# A minibinder against an archaeal lipoate–protein ligase

An isoleucine on the target's first β-strand stood out at this site: a hydrophobic side chain set between two lysines, with a backbone available for pairing with another strand. The target was the lipoate–protein ligase of a Candidatus Woesearchaeota archaeon, and the binder was a 63-residue miniprotein.

Target sequence: MKSIYKVPRGKLIRVDCVLDQERNEKIKAIKITGDFFCHPEEKFNAIEQGLYDTYFEEAALLEKIKKIIHEEKLSILGFSPEDLAKAILLCTPMCKP

Starting binder: SIYDYFNLDFRRLAQRELFKKFGVPAYISKDGNGLQIDASEEDDSDAIFGFIERLLRRYAAAQ

Folding the sequences together gives this model.
Amino acid sequence: MKSIYKVPRGKLIRVDCVLDQERNEKIKAIKITGDFFCHPEEKFNAIEQGLYDTYFEEAALLEKIKKIIHEEKLSILGFSPEDLAKAILLCTPMCKP
Amino acid sequence: SIYDYFNLDFRRLAQRELFKKFGVPAYISKDGNGLQIDASEEDDSDAIFGFIERLLRRYAAAQ
Repeated sequence: MKSIYKVPRGKLIRVDCVLDQERNEKIKAIKITGDFFCHPEEKFNAIEQGLYDTYFEEAALLEKIKKIIHEEKLSILGFSPEDLAKAILLCTPMCKP
Repeated sequence: SIYDYFNLDFRRLAQRELFKKFGVPAYISKDGNGLQIDASEEDDSDAIFGFIERLLRRYAAAQ
């Protein structure tokens, strides 16, 4: 699943998210791009890597995103942790009979 | 910024053009700020996002 999310009065977030194949419960891979800023830029991948095996739920995503930002001392302009969690959750598997 | 043109009209255009180009269904999010793209893991992210960005640039130029 992929998504694009335009943060109101903010930046654009693009997400490519792969969930586990059996239950679609946990993130197995994620890539996050957009016109937002992250300092240090080279440490943004800590969010992508740290979301591996995280439950695909708002509370779990938000807790992990906030923890990584704090631990890695990231400065992000263009979205909040809540905005990113929304963009990720748009990658919800659609009903495919 | 070009991404200020990522409005509701553009999202509707992108929904149609993604299906036409790739056969990929897309949906406008409940809050209206996002586009959900129902692509498989085998679909090339760079191709899909690149197509949307080129479409956005043409859309913005036509405004």

The binder's Asn33, Leu35 and Ile37 made backbone hydrogen bonds with target Lys6, Ile4 and Lys2, respectively, while its second helix lay against Lys2 and Ile4. Each round tested a substitution in the parent sequence, meaning the best design up to that point. All structures and binding effects here were computed, and would need experiments to confirm them.

## Round 1: Asp43→Tyr

Asp43, in a binder loop, only grazed target Lys2. Replacing it with tyrosine left predicted binding about the same, and the parent sequence was kept. Tyr43 hydrogen-bonded to Lys2 through its backbone, while binder Ser45 settled against Lys2 and lost its hydrogen bond to target Asp16. The gains and the loss may have cancelled.

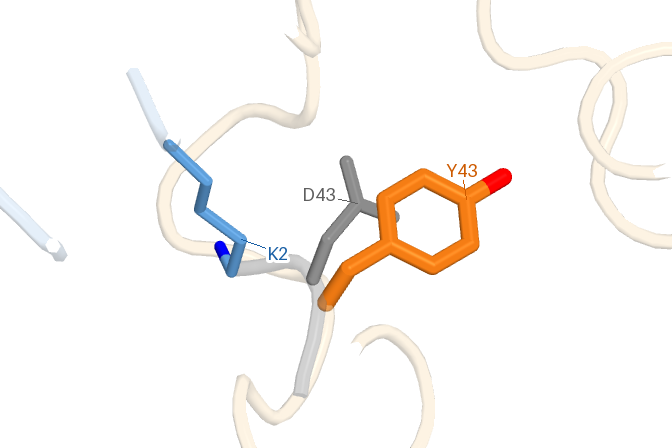
Asp43→Tyr beside target Lys2, with the old side chain in gray, the new one in orange and the target's residues in blue. The close-ups each come from a single predicted structure, whose polar contacts are dashed; the discussion ignores those that don't recur across predictions.

## Round 2: Ile52→Phe

Ile52, on the binder's second helix, rested against target Ile4. The phenylalanine variant was a poorer predicted binder and was dropped. Its ring reached target Leu12 as well as Ile4, but binder Phe6 lost Leu12 and, along with Tyr3, met target Lys6. The larger side chain probably displaced a neighbor that already covered this surface.

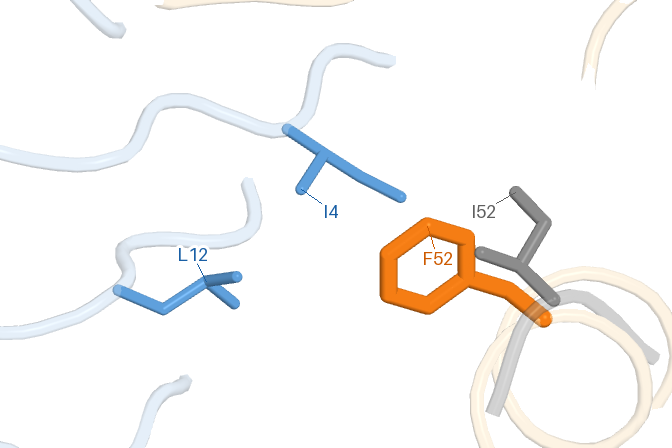
Ile52→Phe with target Ile4 and Leu12.

## Round 3: Tyr3→Met

Near the binder's N-terminus, the loop residue Tyr3 lay against target Leu12 and Asp35. Methionine here was predicted to impair binding, so tyrosine stayed. Met3 kept both partners, and among the shifts elsewhere, binder Asn33 lost contact with target Pro8. A flexible chain may cover this patch less effectively than a flat, rigid ring.

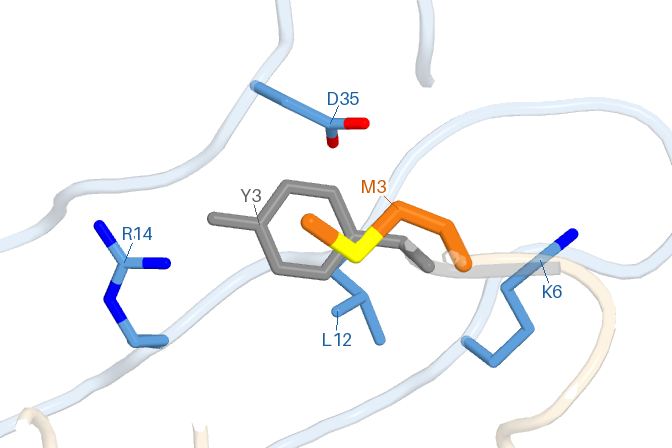
Tyr3→Met among target Lys6, Leu12, Arg14 and Asp35.

## Round 4: Ser1→Ala

The binder's first residue, Ser1, made only glancing contact with target Asp35. Alanine gave a poorer predicted binder and was not retained. It had no lasting contact with the target. The serine hydroxyl may have offered a transient polar interaction, but so faint a contact does not fully explain the result.

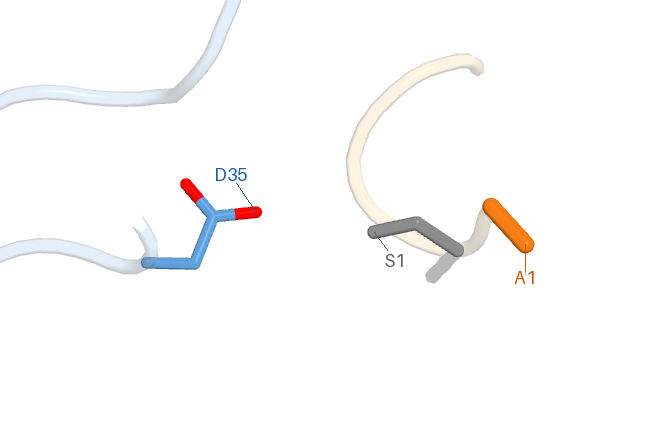
Ser1→Ala near target Asp35.

## Round 5: Ser40→Arg

Binder Ser40 sat in a loop, just within reach of target Lys2. With arginine there, predicted binding was essentially unchanged, and the parent sequence stood. Arg40 likewise only brushed Lys2, which suggests that its added length and charge lay mostly in solvent.

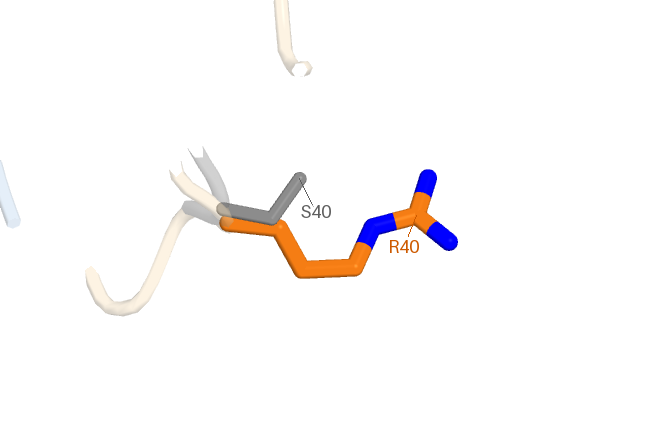
Ser40→Arg, with no target residue close enough to be drawn.

## Round 6: Leu35→Pro

Leu35, in the binder's second strand, paired its backbone with that of target Ile4. Proline was predicted to impair binding severely and was rejected. The variant could not be placed reliably on the target, so its contacts were unknown. Proline lacks an amide hydrogen and restricts backbone geometry, and it most likely disrupted the strand pairing.

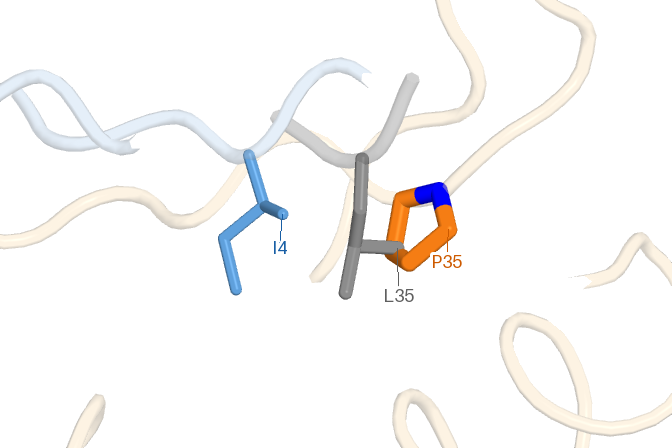
Leu35→Pro near target Ile4, with the variant laid onto the parent's pose.

## Round 7: Phe49→Trp

From the binder's second helix, Phe49 contacted target Lys2, Ile4 and Arg14. Tryptophan made the design a poorer predicted binder, and phenylalanine remained. Trp49 kept those partners and also touched and hydrogen-bonded to target Asp16. The larger ring may have fitted less well, or shielded the aspartate from water at a cost that the new bond did not repay.

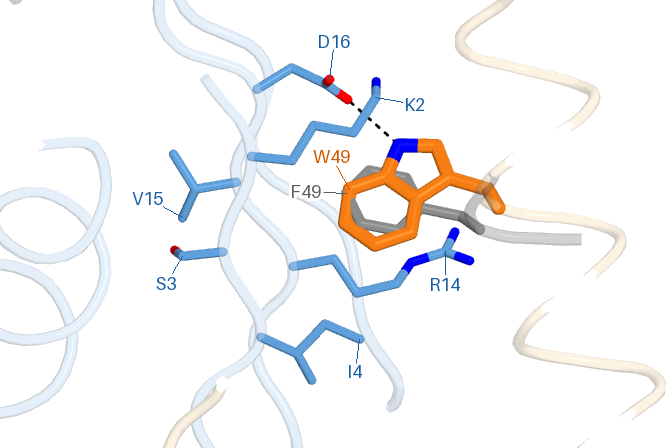
Phe49→Trp with target Lys2, Ile4, Arg14, Asp16 and their neighbors.

## Round 8: Gln36→Glu

Gln36, on the binder's second strand, leaned on target Leu90 and hydrogen-bonded to its backbone. The change to glutamate was predicted to impair binding and was discarded. Glu36 touched target Met1 and Leu90 and hydrogen-bonded to Thr92, while binder Asp4 gained a salt bridge with target Lys6. The bond to the Leu90 backbone was gone, however. A likely reason is that an amide can donate a hydrogen bond to a carbonyl, whereas a carboxylate cannot.

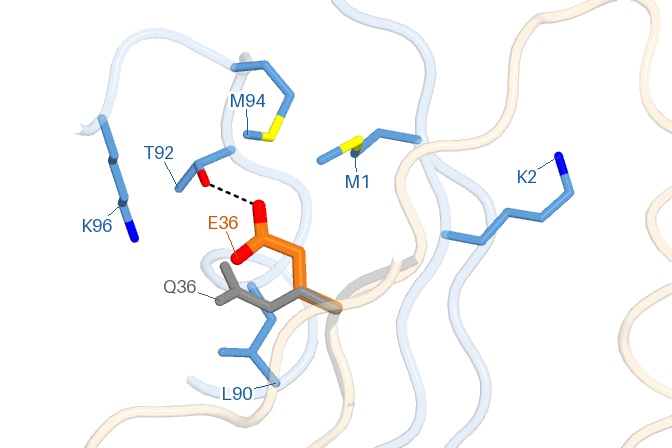
Gln36→Glu amid target residues including Met1, Leu90 and Thr92.

## Round 9: Ile52→Val

Binder Ile52, the helix residue resting on target Ile4, was shortened by one carbon. Valine was predicted to improve binding, and this variant became the parent sequence. Val52 still touched Ile4. Binder Tyr3 and Phe6 now contacted target Lys6, and Asp4 formed a salt bridge with it, although binder Asp31 lost its hydrogen bond to target Tyr5. Taken with the phenylalanine result, this suggests that a smaller side chain let the binder's N-terminal segment settle without pushing Phe6 off target Leu12.

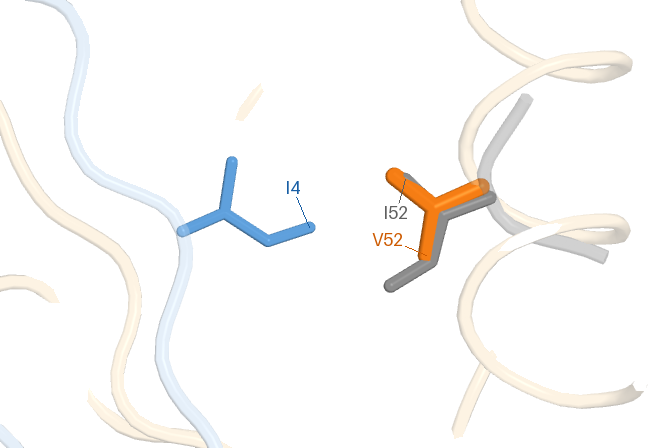
Ile52→Val beside target Ile4.

## Round 10: Glu53→Asp

Glu53, next along the binder's helix, had marginal contact with target Arg14. Aspartate made no appreciable difference to predicted binding and was not carried forward. Asp53 did form a salt bridge with Arg14. Such pairs compete with water at a protein surface, which may be why this one brought no clear gain.

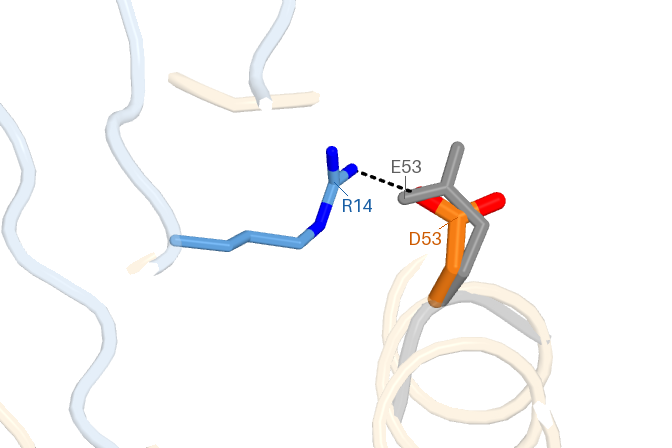
Glu53→Asp with target Arg14.

## Round 11: Asp38→Lys

Asp38, in the loop after the binder's second strand, lay against target Met1. The lysine variant was a much poorer predicted binder and was set aside. Lys38 kept Met1 and hydrogen-bonded to the backbone of target Thr92. Farther away, binder Tyr3 gained contacts, but Asp4 lost its salt bridge with target Lys6. Reversing the charge near target Lys96 plausibly introduced repulsion.

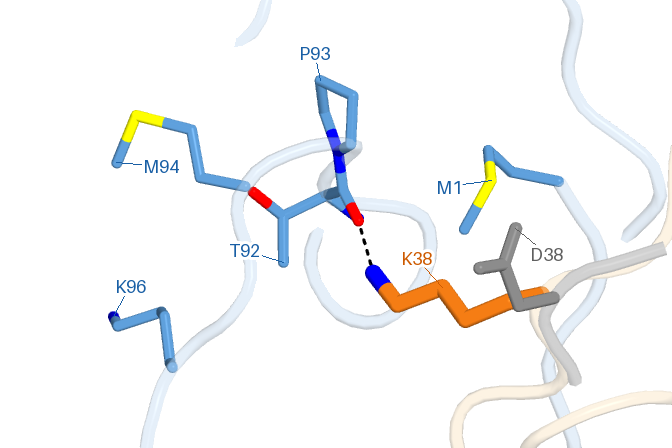
Asp38→Lys with target Met1, Thr92, Pro93, Met94 and Lys96.

## Round 12: Asp38→Tyr

The same binder aspartate, next to target Met1, was exchanged for tyrosine. This was predicted to impair binding, so Asp38 stayed. Tyr38 still touched Met1, while binder Ser45 lost its hydrogen bond to target Lys2. Both substitutions at this position fit a preference for negative charge, since removing it was costly and reversing it more so.

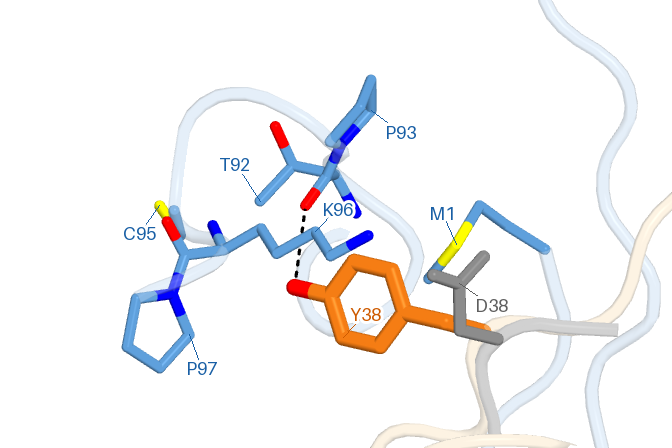
Asp38→Tyr near target residues including Met1, Thr92 and Lys96.

## Round 13: Phe49→Tyr

This substitution added a hydroxyl to binder Phe49, the ring lying over target Lys2, Ile4 and Arg14. It was predicted to impair binding greatly, and the parent sequence was retained. Tyr49 kept those contacts and hydrogen-bonded to target Asp16 and the Val15 backbone, while binder Asp31 and Gln36 also gained hydrogen bonds. The contacts alone do not explain the loss. Like tryptophan, tyrosine brought a polar group up to Asp16, where displacing water may have cost more than bonding returned.

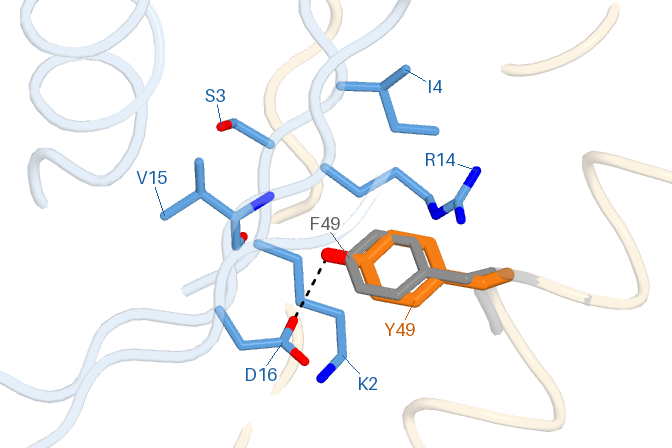
Phe49→Tyr among target residues including Lys2, Ile4, Arg14, Val15 and Asp16.

## Round 14: Arg11→Met

Arg11, on the binder's first helix, had no persistent contact with the target. Methionine produced a better predicted binder, which became the parent sequence. Met11 made no stable contact either, but other positions changed. Binder Asp31 regained its hydrogen bond to target Tyr5, and Gln36 reached target Met1 and the Thr92 backbone. Binder Tyr3 lost target Lys6, and Ser45 lost its hydrogen bond to target Lys2. The benefit was presumably indirect, arising from the binder's internal packing or its reduced positive charge.

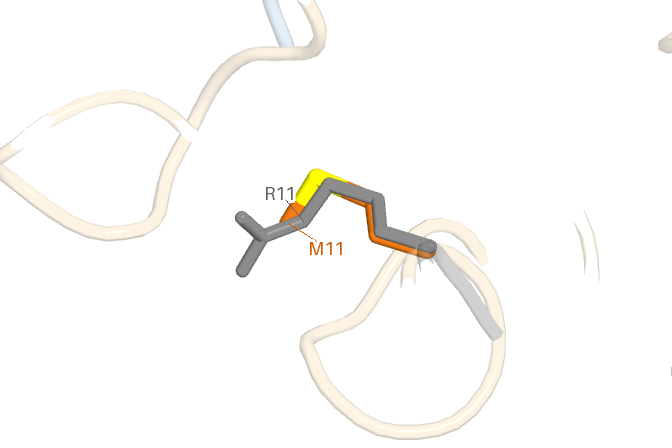
Arg11→Met, with no target residue near enough to appear.

## Round 15: Asp44→Gln

The binder's loop residue Asp44 skimmed target Lys2. The glutamine variant was neither a clearly better nor a clearly poorer predicted binder, so aspartate was kept. Gln44 remained peripheral. Binder Ala39 and Glu41 gained backbone hydrogen bonds to Lys2, while Gln36 lost target Met1 and Thr92, and Phe49 lost target Val15. These changes may have offset one another.

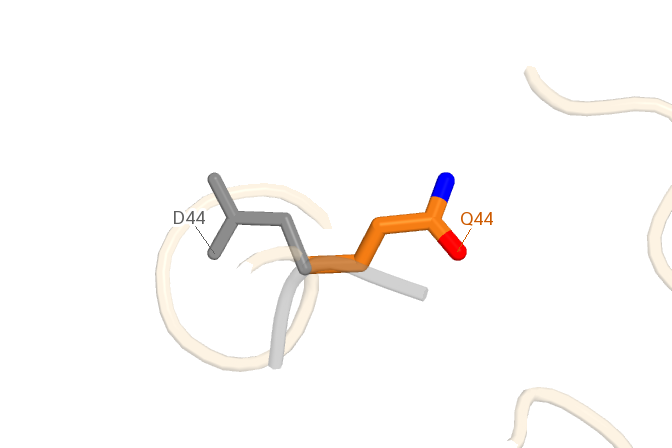
Asp44→Gln, with no target residue within drawing distance.

## Round 16: Ile37→Trp

Ile37, in the binder's second strand, paired with the backbone of target Lys2 and nestled against Lys2 and Ile4. Tryptophan gave a far poorer predicted binder and was not adopted. Trp37 preserved those interactions, but binder Gln36 lost target Met1, Ala39 lost target Lys2, and Ser45 lost its hydrogen bond to target Asp16. The bulky indole probably wedged the surrounding surfaces apart.

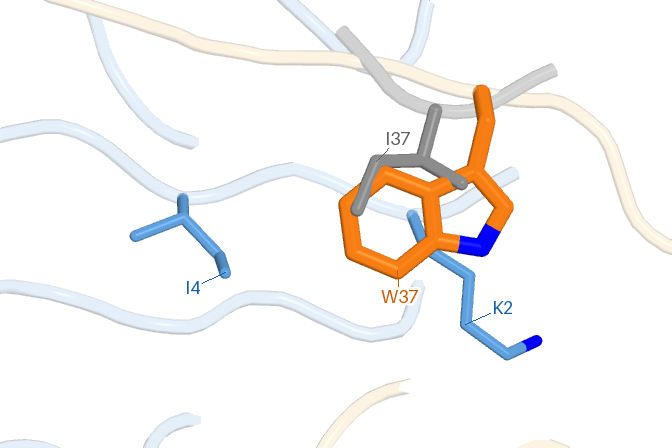
Ile37→Trp against target Lys2 and Ile4.

## The resulting design: Arg11→Met + Ile52→Val

The best design carried Arg11→Met + Ile52→Val. It was a far better predicted binder than the starting sequence, and its interface was modelled with confidence.

Final binder: SIYDYFNLDFMRLAQRELFKKFGVPAYISKDGNGLQIDASEEDDSDAIFGFVERLLRRYAAAQ

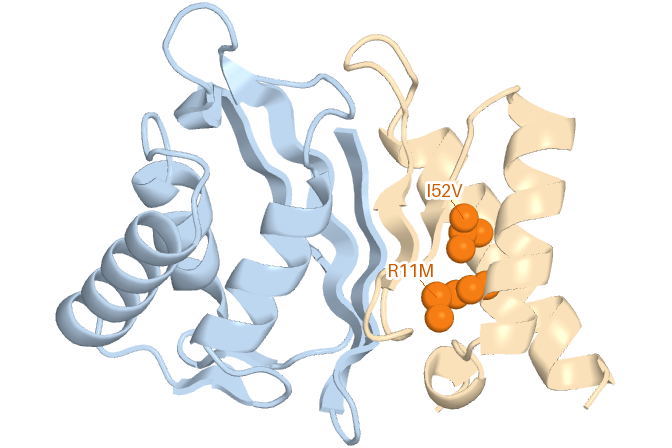
The whole final complex, with the target in pale blue, the binder in pale orange and the Met11 and Val52 side chains as orange spheres.

## What this target wants from a binder

The predictions favored a binder that paired with the target's first strand through the backbones of Asn33, Leu35 and Ile37, and surrounded target Ile4 with the hydrophobic side chains of Phe6, Ile37, Phe49 and Val52. Fit mattered in this cluster. Binder position 37 preferred isoleucine to tryptophan, position 49 a plain phenyl ring, and position 52 a small branched side chain.

Around that core, the predictions favored a hydrogen-bond-donating amide at binder position 36 for the target's Leu90 backbone, an acidic residue at 38, tyrosine over methionine at 3, and serine over alanine at 1. Methionine was preferred to arginine at 11, away from direct contact. Binder Asp4 and Glu53 supplied salt bridges to target Lys6 and Arg14, and positions 40, 43, 44 and 53 each tolerated the one substitution tried.

The changes to avoid, by these predictions, were proline in the pairing strand, extra bulk or polar ring groups around target Ile4, and positive charge at binder position 38. Added hydrogen bonds were an unreliable guide, since several variants gained them and were still poorer predicted binders.